# Editing a minibinder against a bacterial NifU family protein

The target is a bacterial SUF system NifU family Fe-S cluster assembly protein.

Target sequence: MDKLQGGSFGGVDDLYREVILDHFKSPHNKGKLKNANTHSEGVNPLCGDQISVMLLIENDSIKEVKFEGHGCAISQSAASMMTDVIKGRLIKDVKELSATFKKIFGIEDPEYTTTAPLDEIGDAVALEGVRKYPVRIKCALLSWNTLLESIKNHEKKEGSL

Starting minibinder: NPDEEFARQARRAFTRAVLIAMFQGSKRDARRRVRRLAKKLKSESGPRRRRRVEELKAEFFEIIRQMQ

Modelled complex:
């Protein structure tokens, strides 16, 4: 947020900022999930940002999702945006969304190579504006990497490889 | 307020459309997406909401025009 305020002003920068600030100040799906059956926690060792992702996974679908955490506006807004787009989705589709999100930063996921249409990542497209700040890209990825770890924990319990 | 919520959601949809198009490097595509979205939203709306959609369309055309 503070780095974005120091950049050039123009239509696109204002659009990025507006979406990010809305999710930071009024996060979606933040809180505890009482009926979660899958959980993971991620920490960004560079800045200490922390995200917990709690899921209710049934029939290979994410039925409910919540997150908790603290950190910079980028990590918290990314988590909020992420929860909006993954709710109700099949795990297979969520993996494709994660790969699509990483590609806005030029990152190829070595494990999940199939991507979804860019239109399907919703508000998370606003985090593209972070690509010029490499240290902040790790903040943007924290929630998604934590999500993928939660899914791996679920798949281990189901005996999948 | 339902009309304010409609306007917020419409603004967000225009924002996403422009950001996607500009990531792909095309002001022409951004304008096309805004025009198409405005038409769709107006067809689903009464007069008050159609007026708000026209205001948003004009705002976003100006934003696109000022982009580099």
């Amino acid at each position: 947020m503070d780095k974005l305020q120091g950049g050039s002003f123009g239509g696109v920068d204002d659009l990025y900022r507006e979406v990010i600030l809305d999710h930071f100040k009024s996060p979606h799906n933040k809180g505890k999930l009482k009926n979660a059956n899958t959980h993971s926690e991620g920490v960004n060792p560079l800045c200490g940002d922390q995200i917990s992702v709690m899921l209710l996974i049934e029939n290979d679908s994410i039925k409910e999702v919540k997150f908790e955490g603290h950190g910079c506006a980028i990590s918290q807004s990314a988590a909020s945006m992420m929860t909006d787009v993954i709710k109700g989705r099949l795990i297979k589709d969520v993996k494709e969304l994660s790969a699509t999100f990483k590609k806005i930063f030029g990152i190829e996921d070595p494990e999940y190579t199939t991507t979804a249409p860019l239109d399907e990542i919703g508000d998370a497209v606003a985090l593209e504006g972070v690509r010029k700040y490499p240290v902040r890209i790790k903040c943007a990825l924290l929630s998604w990497n934590t999500l993928l770890e939660s899914i791996k924990n679920h798949e281990k319990k189901e005996g999948s490889l | 307020n339902p009309d304010e919520e409609f306007a917020r959601q419409a603004r967000r949809a225009f924002t996403r459309a422009v950001l996607i198009a500009m990531f792909q490097g095309s002001k022409r595509d951004a304008r096309r997406r805004v025009r198409r979205l405005a038409k769709k939203l107006k067809s689903e709306s009464g007069p008050r909401r159609r007026r708000r959609v026209e205001e948003l369309k004009a705002e976003f055309f100006e934003i696109i025009r000022q982009m580099q």

Every structure and every effect on binding described here comes from computation, not experiment.

## 1. F23Q

When F23Q is introduced, the predicted complex is far weaker. F23, on the binder's first helix, rests against target I104, L118 and E128. Glutamine yields no reliable pose, perhaps because a polar amide replaces a broad nonpolar ring. The starting sequence remains the working design.

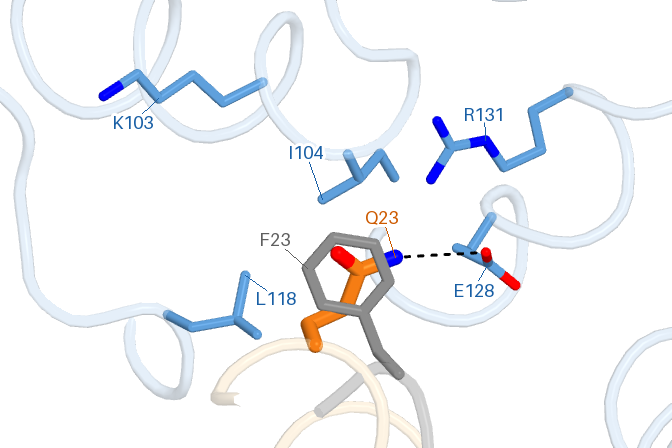
F23Q near target I104, L118 and E128, with the old side chain gray, the new one orange and target residues blue. Throughout, dashed lines are the polar contacts of just the one model drawn; the text counts only contacts that most of the models share.

## 2. R16K

As far as predicted binding goes, R16K is detrimental. R16, also on the first helix, touches target G122 and forms a salt bridge with D123. Lysine keeps the bridge but loses G122, suggesting that arginine's shape contributes alongside its charge. R16 stays.

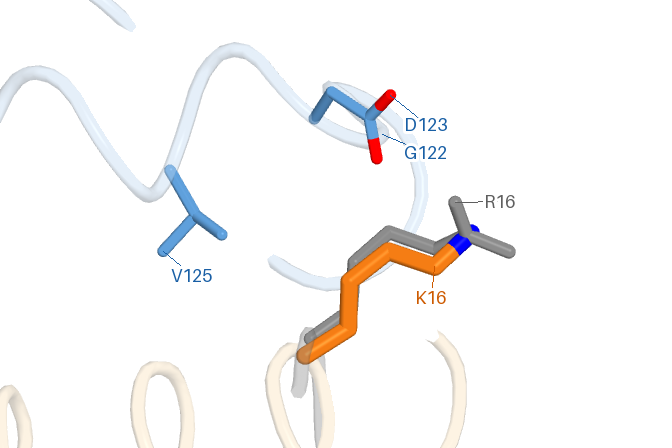
R16K beside target G122, D123 and V125.

## 3. M22L

The M22L variant, modelled with the target, is seemingly a stronger binder. On the first helix, methionine only grazes target V12, whereas leucine sits against it. Binder I63 also gains V12, though binder V18 loses target L15. Better nonpolar packing around V12 probably helps, and M22L joins the working design.

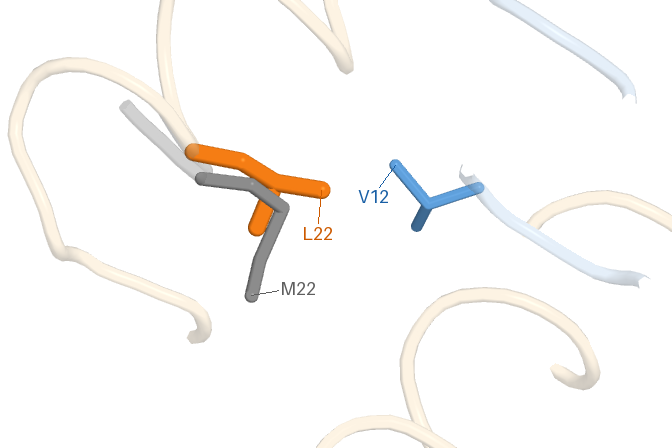
M22L next to target V12.

## 4. R16M

Looking at R16M, the computed verdict is strongly unfavorable, with no dependable pose. Methionine is long but uncharged, so it cannot replace the salt bridge to target D123. Lysine's milder penalty suggests that charge is the main requirement. The edit is dropped.

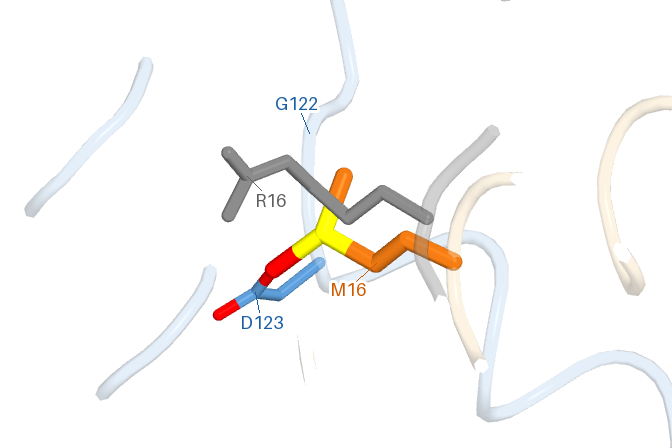
R16M near target G122 and D123.

## 5. L19M + Q24R + R33Y

With L19M + Q24R + R33Y, the modelled association deteriorates sharply. Binder L19 normally nestles among target L15, Y16, V125 and A126, Q24 touches target L118, and second-helix R33 pairs with target D119. The mutant has no trustworthy pose and is discarded, with no single edit identifiable as the cause.

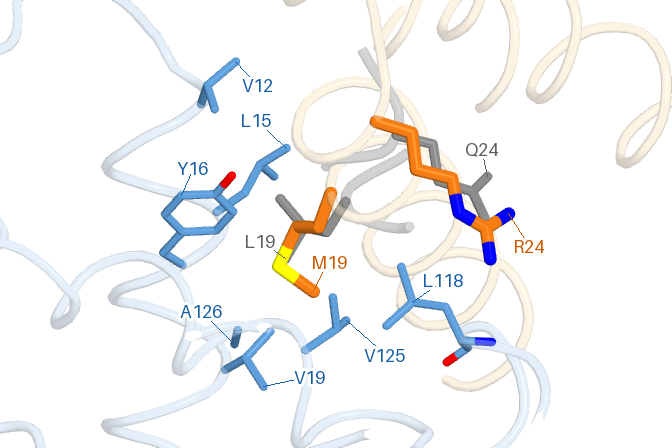
L19M and Q24R among target L15, Y16, L118, V125 and A126.

## 6. R11Y + V18D + M67V

When R11Y + V18D + M67V is introduced, the predicted complex is much weaker and its pose uncertain. Tyrosine cannot keep R11's salt bridge to target E18, aspartate puts a charge near nonpolar target L15, and valine shortens the loop residue that touched target V12. Any could contribute, and none is kept.

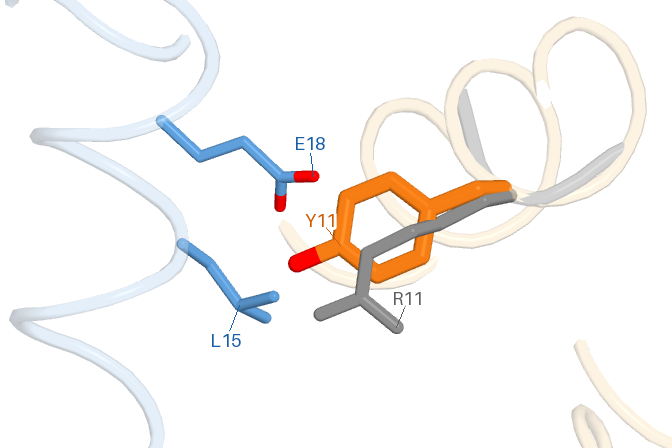
R11Y near target L15 and E18, with the variant laid onto the earlier design's pose.

## 7. L19I

For predicted binding, L19I is detrimental. Isoleucine keeps target Y16, V125 and A126 but loses L15. Elsewhere, binder R16 gains target V125 while binder I63 loses V12. Branching nearer the backbone apparently fits this hydrophobic patch less well, so leucine stays.

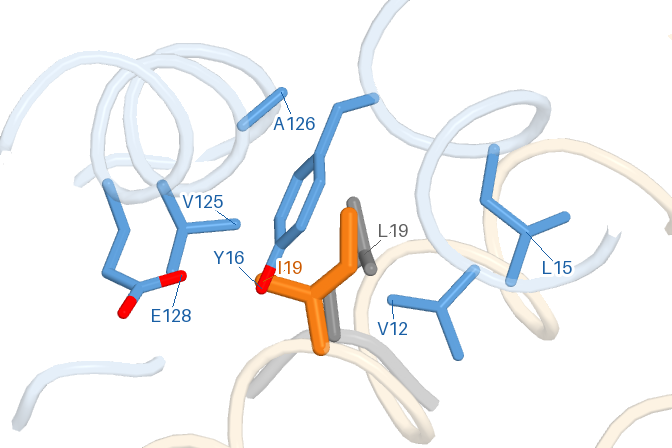
L19I among target L15, Y16, V125 and A126.

## 8. I63L

Modelled in the complex, I63L is seemingly a weaker binder. From the third helix, isoleucine covers target G11, V12 and L15, while leucine reaches only L15. The two are isomers, so shape is the likely difference. I63 is retained.

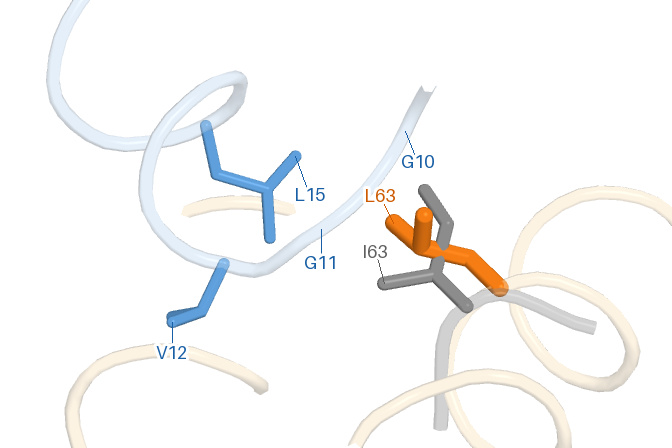
I63L beside target G11, V12 and L15.

## 9. T15M

The computed verdict on T15M is very unfavorable. First-helix T15 touches target L15, and methionine extends to E18 and V19 too. Binder R12 gains packing with target D22, but binder I63 loses V12. The added contacts do not explain the decline; a long side chain may disturb the fit. T15M is dropped.

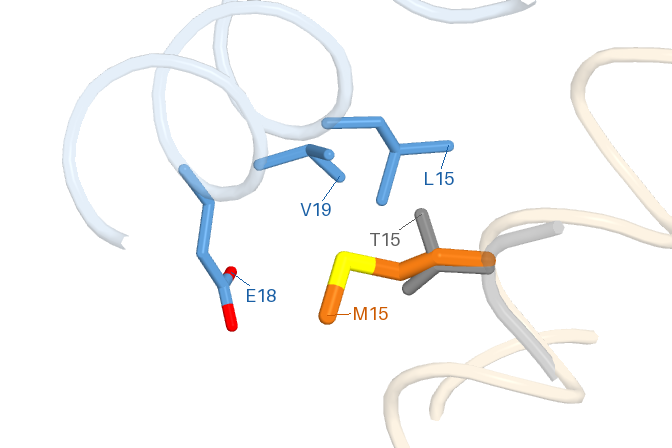
T15M near target L15, E18 and V19.

## 10. R16T

With R16T, the predicted association deteriorates greatly. Threonine touches target G122 and hydrogen-bonds to D123, but the salt bridge is gone. Binder L22 also loses target V12, and binder I63 loses G11 and V12. A neutral hydrogen bond seems a poor substitute for the charge pair, so arginine remains.

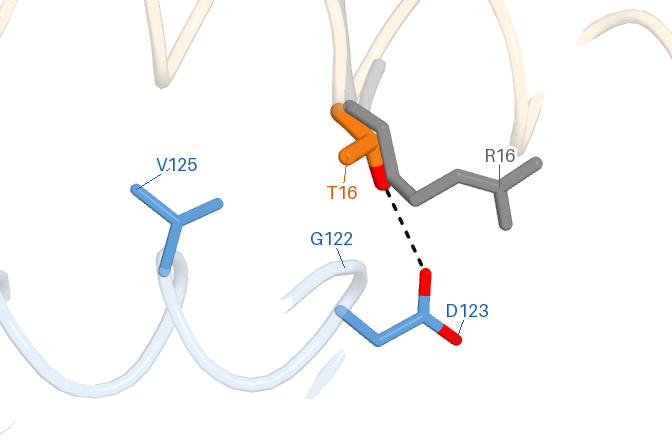
R16T beside target G122, D123 and V125.

## 11. R12K

When R12K is introduced, the modelled complex is far weaker. First-helix R12 lies against target V19 and D123 and forms salt bridges with D22 and D123. Lysine holds only D22. Binder T15 gains target V19, while I63 loses target V12. Arginine's broad guanidinium group probably spans the aspartates as lysine cannot, and it stays.

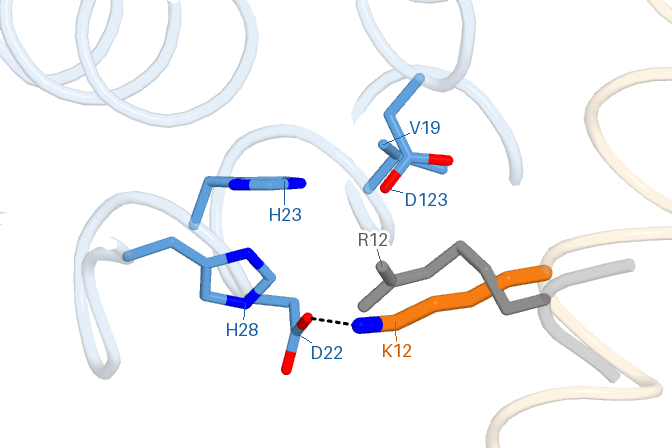
R12K near target V19, D22, H23 and D123.

## 12. T15W

As far as predicted binding goes, T15W is highly detrimental, and no credible pose emerges. Where threonine fits against target L15, tryptophan's rings may be too bulky, consistent with the methionine result. The working design is unchanged.

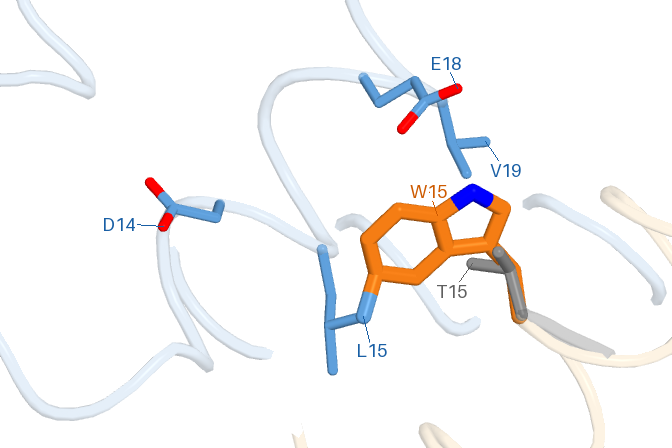
T15W near target D14, L15, E18 and V19.

## 13. T15I + L22R + F60M

The T15I + L22R + F60M variant, modelled with the target, is seemingly a stronger binder. Isoleucine, branched like threonine but nonpolar, adds target V19 to L15. Arginine keeps target V12 and adds a hydrogen bond to Y16 and a salt bridge to E128, despite lying near positively charged R131. Third-helix M60 touches target L15 as phenylalanine did.

Binder V18 regains target L15, while binder M67 loses V12. The credit cannot be divided, and all three edits enter the working design.

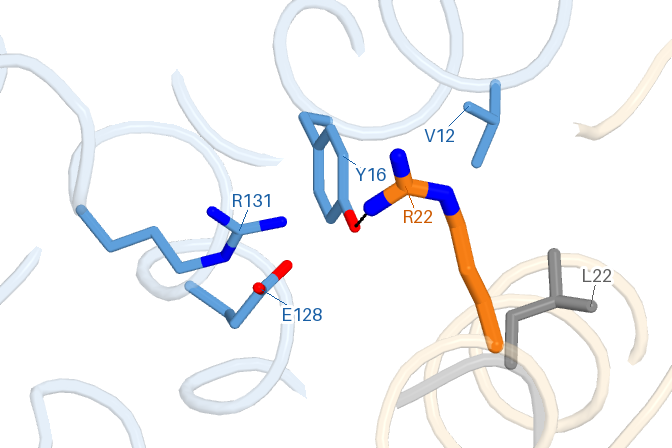
L22R among target V12, Y16, E128 and R131.

## 14. N1S + A21G + F23Q

Looking at N1S + A21G + F23Q, the computed verdict is roughly neutral. Binder positions 1 and 21 make no lasting target contact before or after. Q23 keeps target L118 but loses I104 and E128, and binder L19 loses target L15.

F23Q alone was very costly earlier. The contacts do not explain the contrast, though the changed background or companion edits may compensate. Nothing is carried forward.

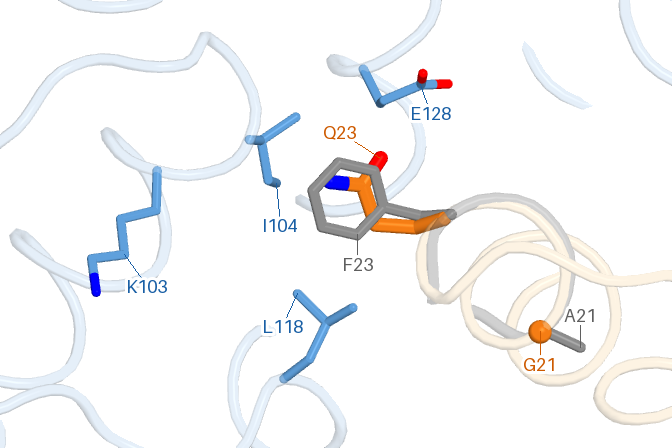
F23Q and A21G, with target K103, I104, L118 and E128.

## 15. I15M + I20V + R22H

With I15M + I20V + R22H, the predicted association deteriorates. M15 trades target V19 for E18, against which binder R11 stops packing. The smaller V20, on the first helix, keeps target L118 and V125 but loses D119. H22 contacts target V12 and Y16, keeping the hydrogen bond but not the E128 salt bridge. These losses may add up, and the mutant is set aside.

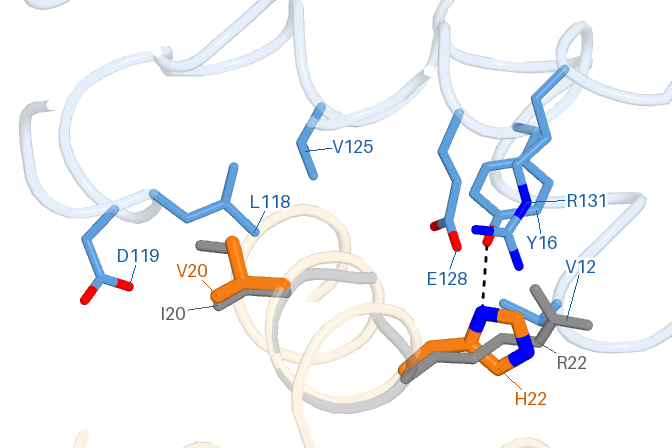
R22H and I20V near target V12, Y16, L118, D119, V125 and E128.

## 16. I63H

When I63H is introduced, the predicted complex is weaker. Histidine keeps target L15 and hydrogen-bonds to the G11 backbone, but gives up packing on G11 and V12. Binder L19 also loses target L15. As with leucine, lost coverage seems to matter, so isoleucine stays.

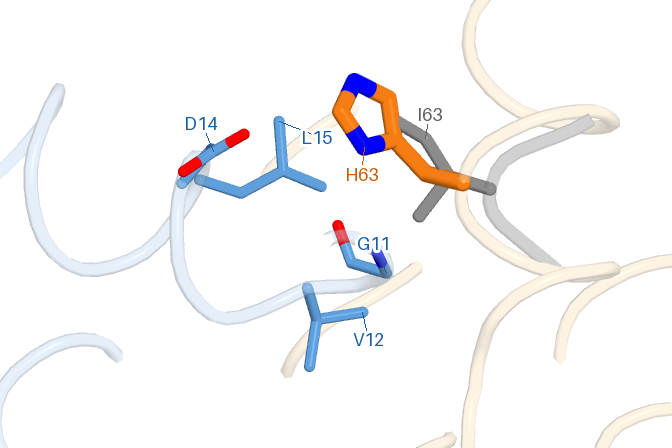
I63H beside target G11, V12 and L15.

## 17. K40E

For predicted binding, K40E is about neutral. Neither side chain at this second-helix position makes a persistent target contact, which probably explains why reversing the charge matters little. K40 is kept.

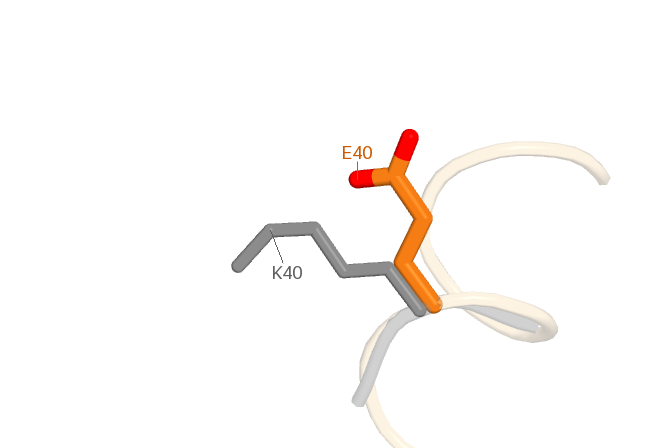
K40E, with no target residue close enough to draw.

## 18. R12M + I20F + R33Y

In the model, R12M + I20F + R33Y is seemingly a much weaker binder. M12 touches target V19 and D22 without salt bridges. F20 keeps target D119 but loses L118 and V125, and Y33 no longer engages D119. Binder I15 gains target E18, while binder L19 loses V125. Lost charge pairing and poorer packing are both plausible causes, and the edits are discarded.

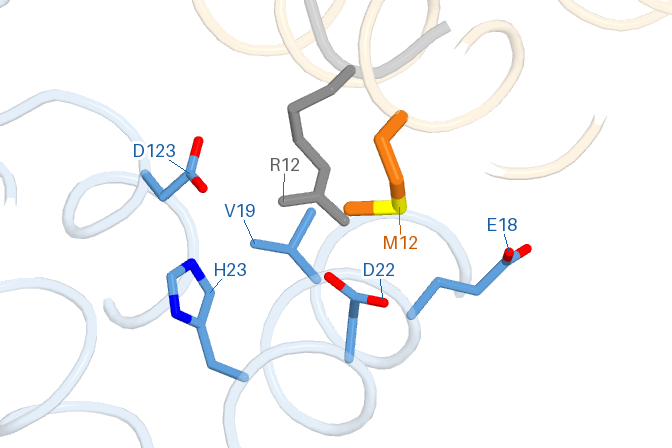
R12M near target V19, D22 and D123.

## 19. R22L + F23M + R28E

The computed verdict on R22L + F23M + R28E is approximately neutral. L22 keeps only target V12. M23 keeps target I104 and E128, exchanging L118 for V125, and second-helix position 28 stays out of steady contact. Binder M67 regains target V12, while binder V18 and L19 lose target L15. R22's polar contacts thus appear dispensable in this combination. The working design stands.

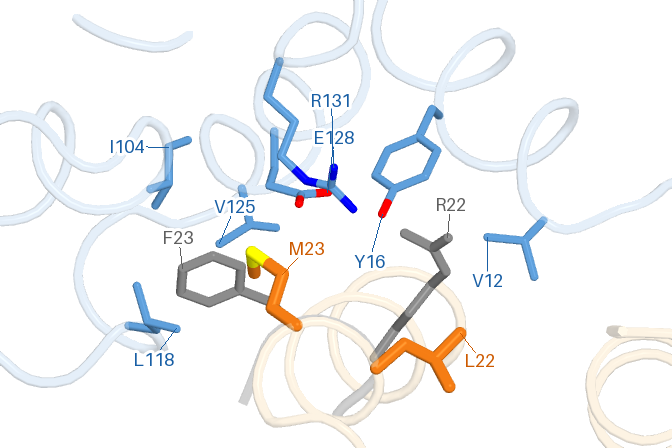
F23M and R22L near target V12, Y16, I104, V125 and E128.

## The final design and what the target favors

Mutant 13 is the best design, differing from the start by T15I + M22R + F60M. It is predicted to bind far better, with a confidently modelled interface.

Final sequence: NPDEEFARQARRAFIRAVLIARFQGSKRDARRRVRRLAKKLKSESGPRRRRRVEELKAEMFEIIRQMQ

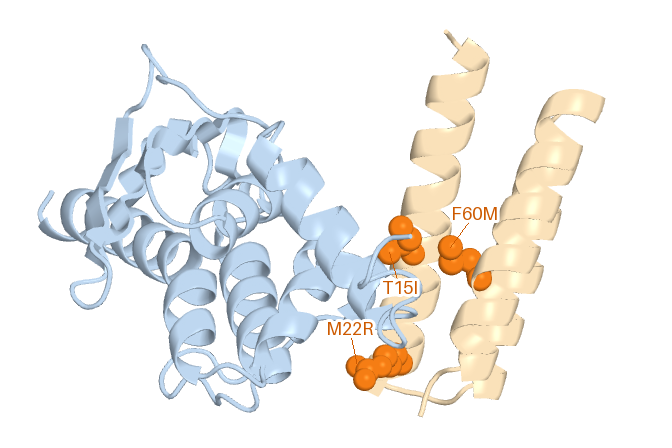
The whole final complex, with the target pale blue, the binder pale orange and side chains that differ from the start as orange spheres.

The predictions favor a first helix that combines positive charge with closely fitted nonpolar side chains. Arginine is preferred at binder position 12, facing target D22 and D123, and at 16, facing D123; even lysine falls short. Binder R11 and R33 pair with target E18 and D119, but were changed only in combinations.

Around target V12, L15 and V19, shape appears decisive. The models prefer leucine at binder position 19, isoleucine at 63 and a compact, branched residue at 15. Binder I20 covers target L118 and V125, and M60 meets L15, though neither was tested alone. Position 22 accepts leucine or arginine against target V12. Phenylalanine is the safest choice at 23, where tolerance seems to depend on context.

The predictions argue against removing the charge at binder position 16, placing long or bulky residues at 15, and assuming that a conservative swap is harmless or an extra contact helpful.